# A helical minibinder against an archaeal RraA family protein

Target, an RraA family protein from Archaea (possibly a single domain): MLAGVLRLKGKSSVSVYCERLRSIFSTNISDAMDRLNIRGNVMSPDIKPVISGMKVCGEAFTVRATRAIKGETLEEYVYFLKHLEKLSTGTVLVIDGKECYDVALWGELTTNWAISKGLGGVVIDGRVRDTPRMASLKFPVFARGSVPTDAVGRVGFTDINKPILCGNVIVKPGDIIFGDMDGVVVIPKSDVKKIIDLAEEIRSLEDKVRERLRTGDSLLTLVREFGVL

Starting binder, 76 residues: GVTREDIEEVMRYQAKHVRRIARRFLKNGSKDPEARKWFRRFVREFRRDFRRFLRNFRRARRRERRRRRDDRDDRR

Here is the predicted structure of the unmutated complex.
């Protein structure tokens, strides 16, 4: 049996959804979720792209970062690394780092590793470092800013691929993570198709309204015709 | 969306995590002044986060009850 028959696969449903989302903004997704009464899925605005203009989209793989206590072993860290080796192309790593805000959970070397594995990006409720060096790598990193302090010897990882809080939002393994300059949105796996369908409709409506404004239609006329902008 | 079940599941993992940290602290850290300072901060921050979770849970339950009532009224 060829364990690596990956060359034969078509695109995953997540990959297809993220291709559709390329022309969509986080605001369209948020509006779609509002119309569907799906609340509580927009992360804290403090979580921002490290490199301006970057977008992230992919299936969540979740983990909690925790403070190492004196006497703890390397064995737990090795166990975490074994999980990282198995990550699928396009996966977005989501890190709850709120216990460790004084430590960088990500940097230039981990970014190079993530690129080599084909990850879709990383979203961190925590801080990073090496931001000047990361700027040239064009890999989506979302975080709460930066600190220079290294994680080695200070941080362990637990709750690997379990439900976590990131940016004050519940993130479950397999949720679709989407982020841009306006923020990070978590699309529940169970609702992904209907949210994307509606977000596309909203985007299309926005395009129509924008063209009408460019050709001189009044805001009053458009509000009366479409209800809102 | 965020459901009552989602909140309950996350709370279970939070409680498991707190118990693990407490066990590790008692085993390895209770005599170390820096570990004691860190553990007190951890407990304080967990209590704050836990209160926030409870508020969100209560709000989600209230919204769920209102939707069910509104749905019944709309069928008339």
């Amino acid at each position: 049996m060829l364990a690596g028959v990956l060359r034969l696969k078509g695109k995953s449903s997540v990959s297809v959804y993220c291709e559709r989302l390329r022309s969509i903004f986080s605001t369209n997704i948020s509006d779609a979720m509002d119309r569907l009464n799906i609340r509580g899925n927009v992360m804290s605005p403090d979580i921002k792209p490290v490199i301006s203009g970057m977008k992230v989209c992919g299936e969540a793989f979740t983990v909690r970062a925790t403070r190492a206590i004196k006497g703890e072993t390397l064995e737990e860290y090795v166990y975490f690394l074994k999980h990282l080796e198995k990550l699928s192309t396009g996966t977005v790593l989501v890190i709850d780092g709120k216990e460790c805000y004084d430590v960088a959970l990500w940097g230039e070397l981990t970014t190079n590793w993530a690129i080599s594995k084909g990850l879709g990006g990383v979203v961190i409720d925590g801080r990073v470092r090496d931001t000047p060096r990361m700027a040239s790598l064009k890999f989506p990193v979302f975080a709460r800013g930066s600190v220079p302090t290294d994680a080695v010897g200070r941080v362990g990882f637990t709750d690997i691929n379990k439900p976590i809080l990131c940016g004050n939002v519940i993130v479950k393994p397999g949720d679709i993570i989407f982020g841009d300059m306006d923020g990070v949105v978590v699309i529940p796996k169970s609702d992904v198709k209907k949210i994307i369908d509606l977000a596309e409709e909203i985007r299309s409506l926005e395009d129509k309204v924008r063209e009408r404004l460019r050709t001189g239609d009044s805001l009053l006329t458009l509000v009366r015709e479409f209800g809102v902008l | 969306g965020v459901t009552r079940e989602d909140i309950e599941e996350v709370m279970r993992y939070q409680a498991k995590h707190v118990r693990r940290i407490a066990r590790r602290f008692l085993k390895n850290g209770s005599k170390d002044p820096e570990a004691r300072k860190w553990f007190r901060r951890f407990v304080r921050e967990f209590r704050r986060d836990f209160r926030r979770f409870l508020r969100n849970f209560r709000r989600a339950r209230r919204r769920e009850r209102r939707r069910r009532r509104d749905d019944r009224d709309d069928r008339r």

The binder's two helices lay across strands and loops of the target. The site combined a largely nonpolar patch (Pro163, Ile164, Leu165, Ile170), a charged stretch around Lys98 and Glu99, and a segment running from Arg64 to Lys70. All structures and outcomes here were computed, so experiments might show different effects.

## Helix 1 and its neighbors

Trial 1 combined His17Phe and Arg20Glu. His17 had touched target Arg64 and hydrogen-bonded to Glu99, while Arg20 had bonded to target Thr158 and Asp159. For this variant, predicted affinity declined sharply, and no reliable pose emerged. Phenylalanine cannot replace histidine's hydrogen bond, and glutamate would probably repel Asp159, so either swap could have been responsible.

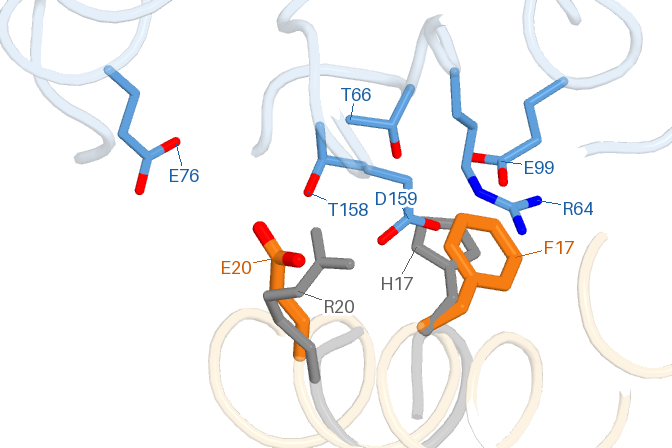
His17Phe and Arg20Glu near target Glu99, Thr158 and Asp159, with old side chains gray, new ones orange and target residues blue. The close-ups each come from a single predicted structure, whose polar contacts are dashed; only those that persist from model to model count as bonds in the text.

Trial 2 made Tyr13Ser, replacing a ring that rested on target Lys162 and Pro163. The predicted effect was much weaker binding. The binder's placement became uncertain, and serine was presumably too short to cover that surface.

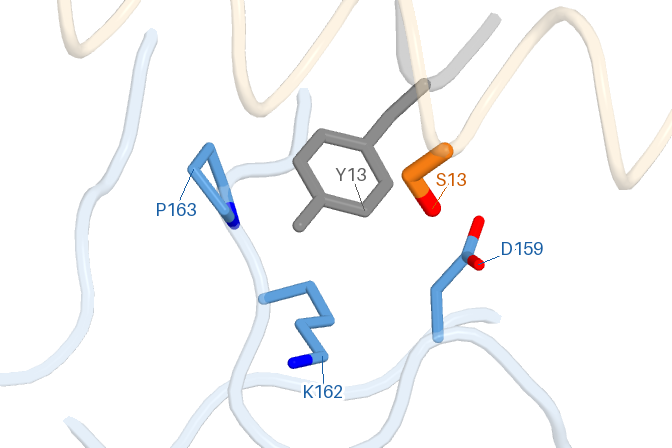
Tyr13Ser with target Asp159, Lys162 and Pro163.

Trial 3 replaced the same ring through Tyr13Gln. With this swap, the binder was expected to bind worse. Its pose was again unresolved, suggesting that a longer polar chain could not stand in for a flat ring against proline.

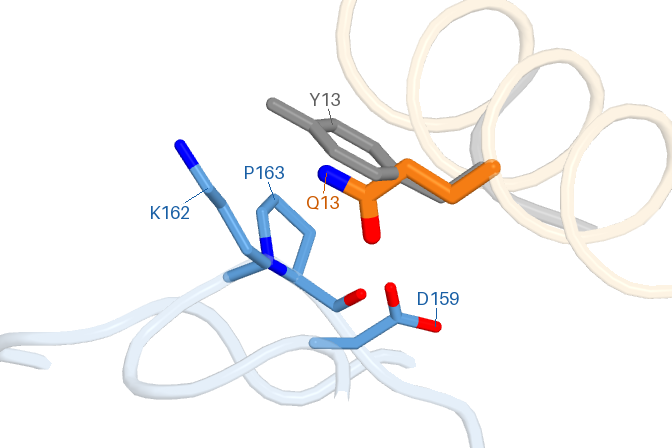
Tyr13Gln beside target Asp159, Lys162 and Pro163.

Trial 4 made Arg24Tyr. The arginine had hydrogen-bonded to the backbone of target Arg67 and formed a salt bridge with Glu72. Predicted affinity declined, with no dependable pose. Giving up those polar links with nothing to compensate was a plausible cause.

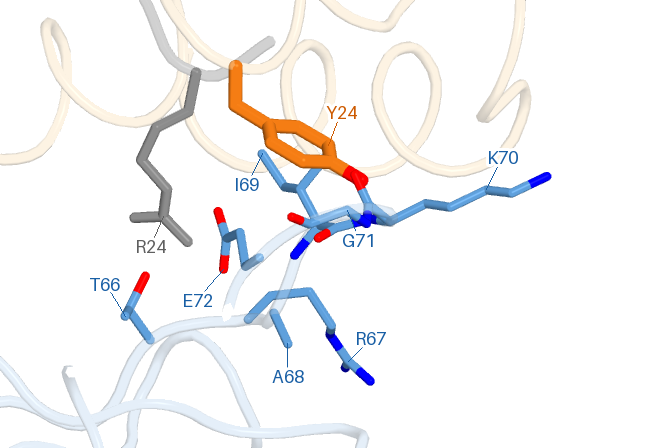
Arg24Tyr along target residues Thr66 to Glu72.

Trial 5 paired Ile21Glu with Phe42Arg on helix 2. Ile21 had grazed target Thr66 and Ile69, and Phe42 had rested on target Glu99. The expected effect was far weaker binding, and the complex could not be modelled with confidence. Placing two charges where nonpolar side chains had been may have disturbed packing.

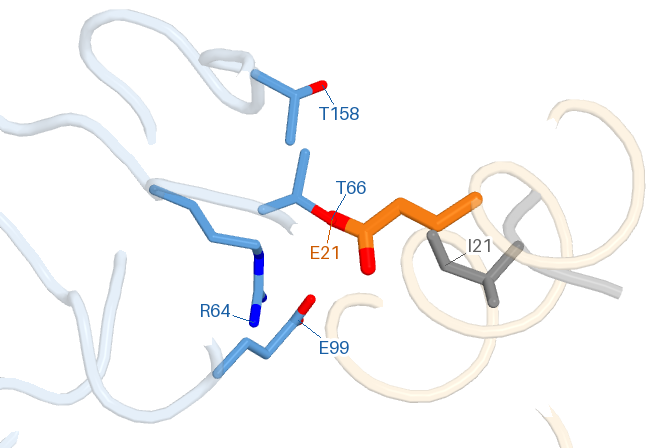
Ile21Glu near target Arg64, Thr66, Glu99 and Thr158.

Trial 6 made Tyr13Arg, again removing the ring from target Lys162 and Pro163. The binder was predicted to bind worse and had no settled position. Serine, glutamine and arginine had all fallen short, which suggested that aromatic packing mattered more than length or charge.

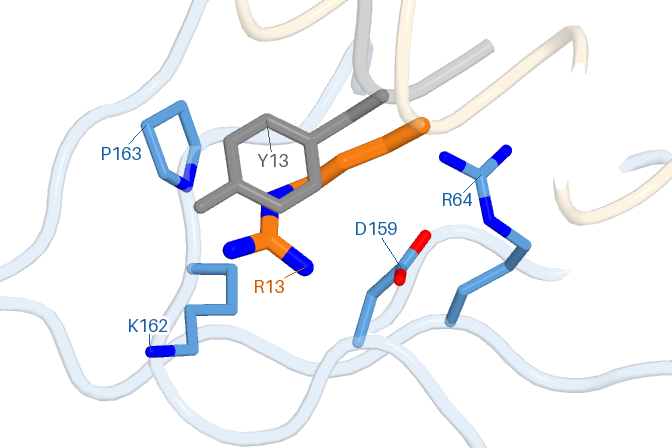
Tyr13Arg with target Arg64, Asp159, Lys162 and Pro163.

Trial 7 combined Ile7Val, at a residue that only brushed target Ile170, with Arg24Val, which removed the links to target Arg67 and Glu72. Computed affinity dropped steeply, leaving no trustworthy pose. Valine's short reach and modest helix propensity may have contributed at either position.

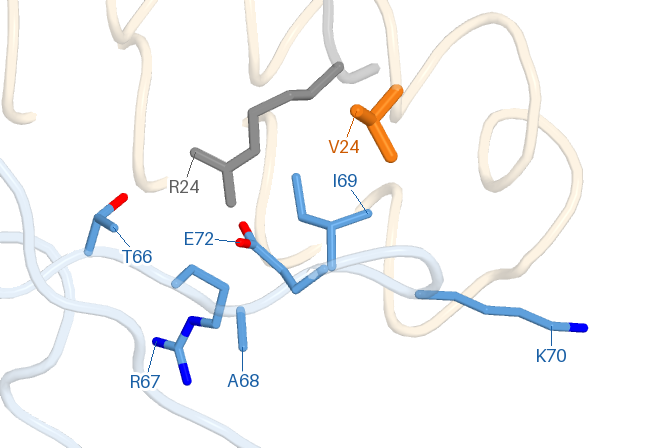
Arg24Val facing target Arg67, Ile69, Lys70 and Glu72.

## Helix 2 across the target's strands and loops

Trial 8, still on the starting binder, made Phe42Ile and Phe53Asn. These rings had lain against target Glu99 and Leu165, respectively. The predicted effect was stronger binding, and this became the best design so far.

Ile42 kept the Glu99 contact, while Asn53 hardly reached Leu165. On helix 1, Ile7 now packed against target Ile170, Val10 met Pro163, and Arg24 hydrogen-bonded to Thr66. Less bulk on helix 2 may have let helix 1 settle closer, though neither swap was tested alone.

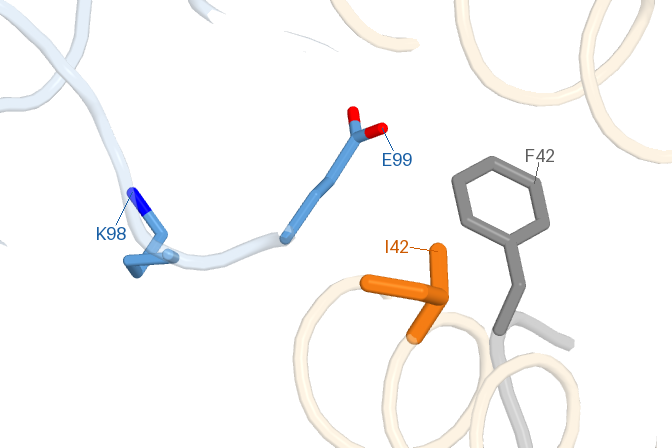
Phe42Ile beside target Lys98 and Glu99.

Trial 9 made Asp49Arg at a residue lying against target Leu165. With it, the binder was expected to bind much worse, and its pose was undetermined. A long cation may have crowded Leu165 or been repelled by nearby target Lys98.

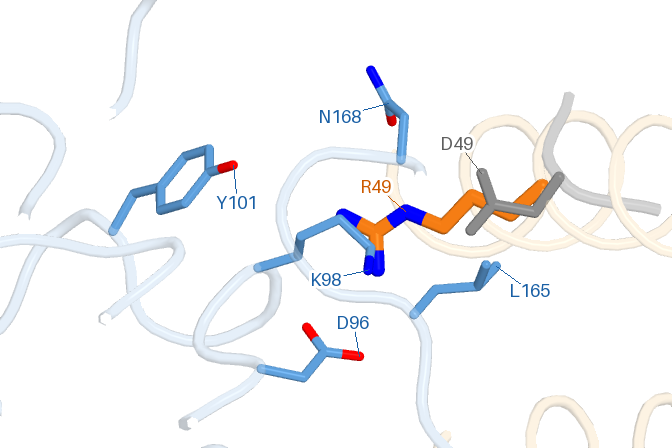
Asp49Arg among target Asp96, Lys98, Tyr101, Leu165 and Asn168.

Trial 10 combined Trp38Asp and Arg52Thr. Trp38 had by then been resting on target Ile69, and Arg52 on target Asn168. Predicted affinity improved, and both swaps were carried forward.

Asp38 formed a salt bridge with target Arg67, and Thr52 packed against Leu165. Binder His17 gained a hydrogen bond to target Thr66, while Arg24 lost its bonds to Thr66 and the Arg67 backbone. Both new side chains appeared to suit their partners, so the credit could not be divided.

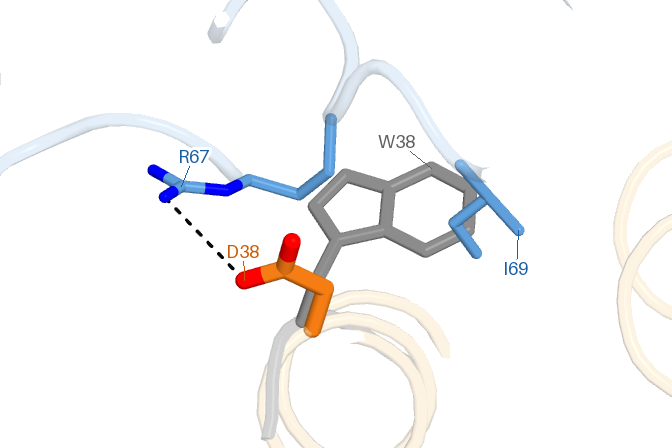
Trp38Asp with target Arg67 and Ile69.

## The target loop around Ile69

Trial 11 paired Arg24Pro with Arg59Gln. Arg24 had lain along target Ile69 to Glu72 and formed a salt bridge with Glu76, whereas Arg59 had no lasting target contact. The computed effect was far weaker binding, with no credible pose. Proline lacks the backbone hydrogen a helix needs and may have distorted helix 1.

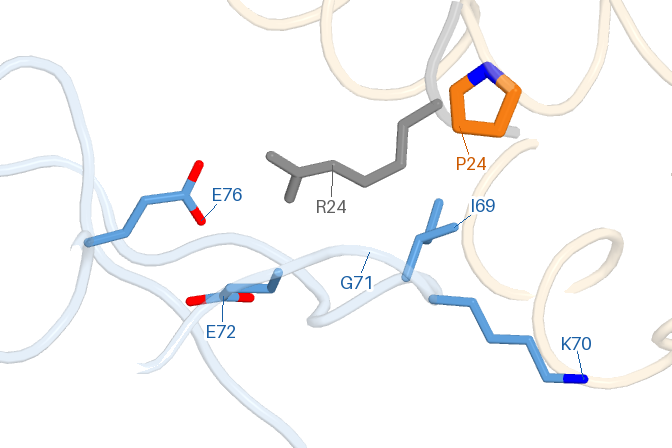
Arg24Pro near target Ile69 to Glu72 and Glu76.

Trial 12 made Ile21Lys, where isoleucine had only skimmed target Thr66 and Ile69. The binder was predicted to bind better, making this the best design so far.

Lys21 packed against both residues, hydrogen-bonded to the target's Arg67 backbone and formed a salt bridge with Glu72. Binder Phe39 also met target Ile69, although Arg24 lost its Glu76 bridge. Lysine probably suited the spot because its carbon chain could pack while its positive tip reached oxygens, which the earlier glutamate would have repelled.

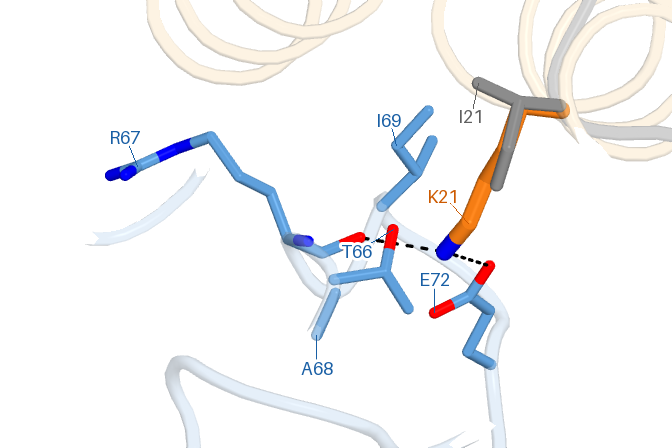
Ile21Lys with target Thr66, Arg67, Ile69 and Glu72.

## Contacts along both helices

Trial 13 combined Asp6Gln and Glu45Arg. Asp6 had formed a salt bridge with target Lys172, and Glu45 had touched target Lys98 and Glu99. Modelled affinity declined. Both new residues touched the same partners, but the Lys172 bridge was gone. That loss, or a positive charge beside Lys98, could explain the result.

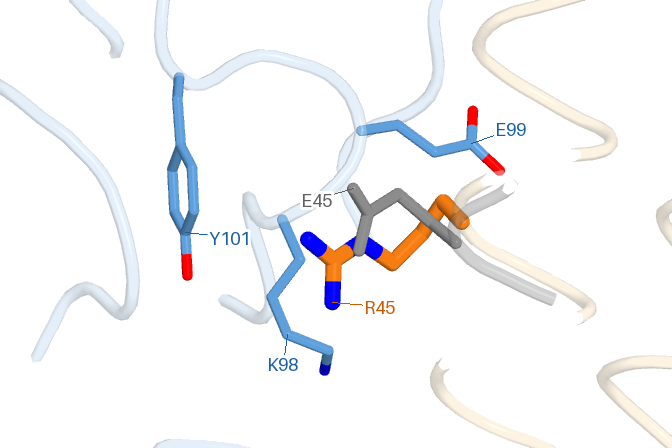
Glu45Arg beside target Lys98, Glu99 and Tyr101.

Trial 14 made Glu9Pro, Val10Ile, Asp38Pro and Arg41Ile. Glu9 had touched target Pro163, and Val10 had covered Pro163, Ile164 and Ile170. Asp38 and Arg41 had formed salt bridges with target Arg67 and Asp102, respectively. The predicted effect was weaker binding.

Ile10 kept valine's contacts, and Pro38 and Ile41 touched target Arg67, but Pro9 lost hold of the target and both bridges disappeared. Those losses and the two helical prolines were plausible causes.

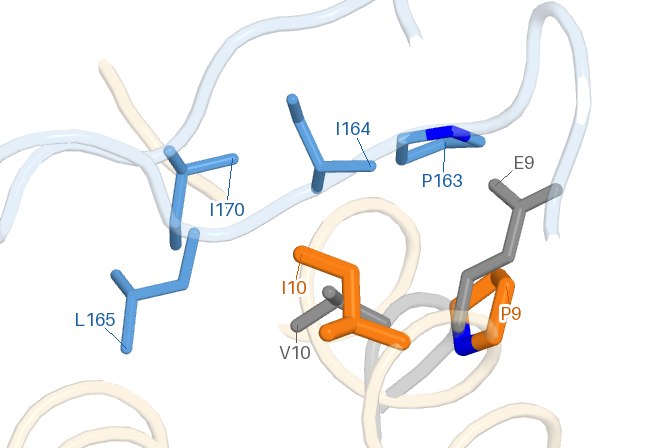
Val10Ile and Glu9Pro over target Pro163, Ile164, Leu165 and Ile170.

Trial 15 paired Gln14Tyr with Glu45Ser. Gln14 had just reached target Arg64 and Leu165, and Glu45 had touched target Lys98 and Glu99. The binder was expected to bind about equally well, and the swaps were not kept.

Tyr14 packed against Arg64 and Leu165 and hydrogen-bonded to target Asp96 and the Leu165 backbone. However, Ser45 touched only Glu99, binder His17 lost its bond to target Thr66, and Glu9 and Val10 lost some packing. Gains and losses may have cancelled.

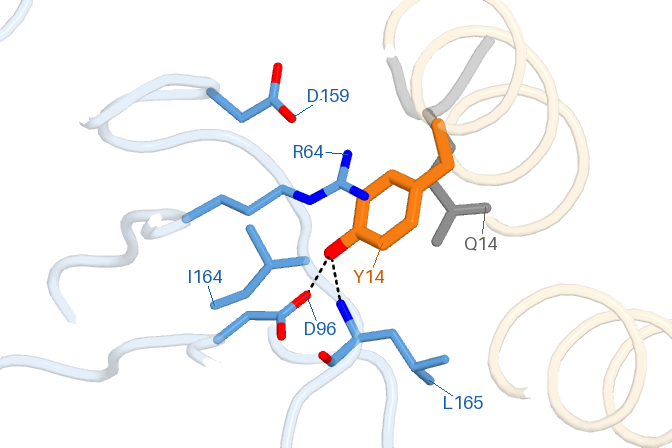
Gln14Tyr among target Arg64, Asp96 and Leu165.

Trial 16 made Asp6Glu, Arg24Glu, Asn28Phe and Glu45Ala. Asp6 had paired with target Lys172, Arg24 had touched Ile69 and Glu72, Asn28 had grazed Lys70 and Gly71, and Glu45 had met Lys98 and Glu99. Predicted affinity improved, and all four swaps were kept.

Glu6 preserved the salt bridge, Ala45 retained its predecessor's contacts, and Glu24 and Phe28 both packed against target Lys70. An acid and a ring plausibly suited that lysine, and Arg24 may have become dispensable once Lys21 held the Arg67 backbone. No single swap could be credited.

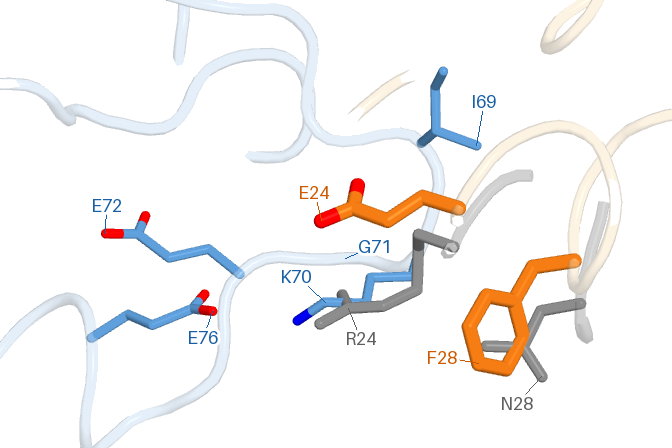
Arg24Glu and Asn28Phe near target Ile69, Lys70, Gly71 and Glu72.

## What the target wants from a binder

The design from trial 16 was the best overall, with a confidently modelled interface and far stronger predicted binding than the start.

Final binder: GVTREEIEEVMRYQAKHVRRKAREFLKFGSKDPEARKDFRRIVRAFRRDFRTNLRNFRRARRRERRRRRDDRDDRR

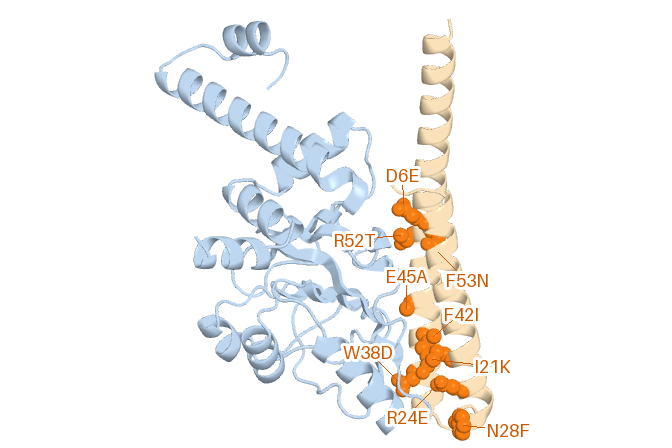
The final complex, with the target pale blue, the binder pale orange and side chains changed from the start as orange spheres.

On helix 1, the predictions favored an acid at binder position 6 for target Lys172, a nonpolar residue at 10 over Pro163, Ile164 and Ile170, and tyrosine at 13 against Lys162 and Pro163. They retained His17 and Arg20 as hydrogen-bond partners for target Thr66, Glu99 and Thr158. Lys21, which bonded to the target's Arg67 backbone, was the only gain traced to a single swap. Glu24 and Phe28 against target Lys70 were favored as part of a group.

On helix 2, the favored combinations had acids at 38 and 49 for target Arg67 and Lys98, and arginine at 41 for Asp102. Compact side chains lay between and beyond them: Ile42 and Ala45 by target Glu99, and Thr52 by Leu165.

The predictions argued against replacing binder Tyr13 with nonaromatic polar residues, putting arginine at 49, or placing tyrosine at 24 in the starting design. Variants with helical prolines, or with glutamate at 20 or 21, also fared worse, though always alongside other swaps.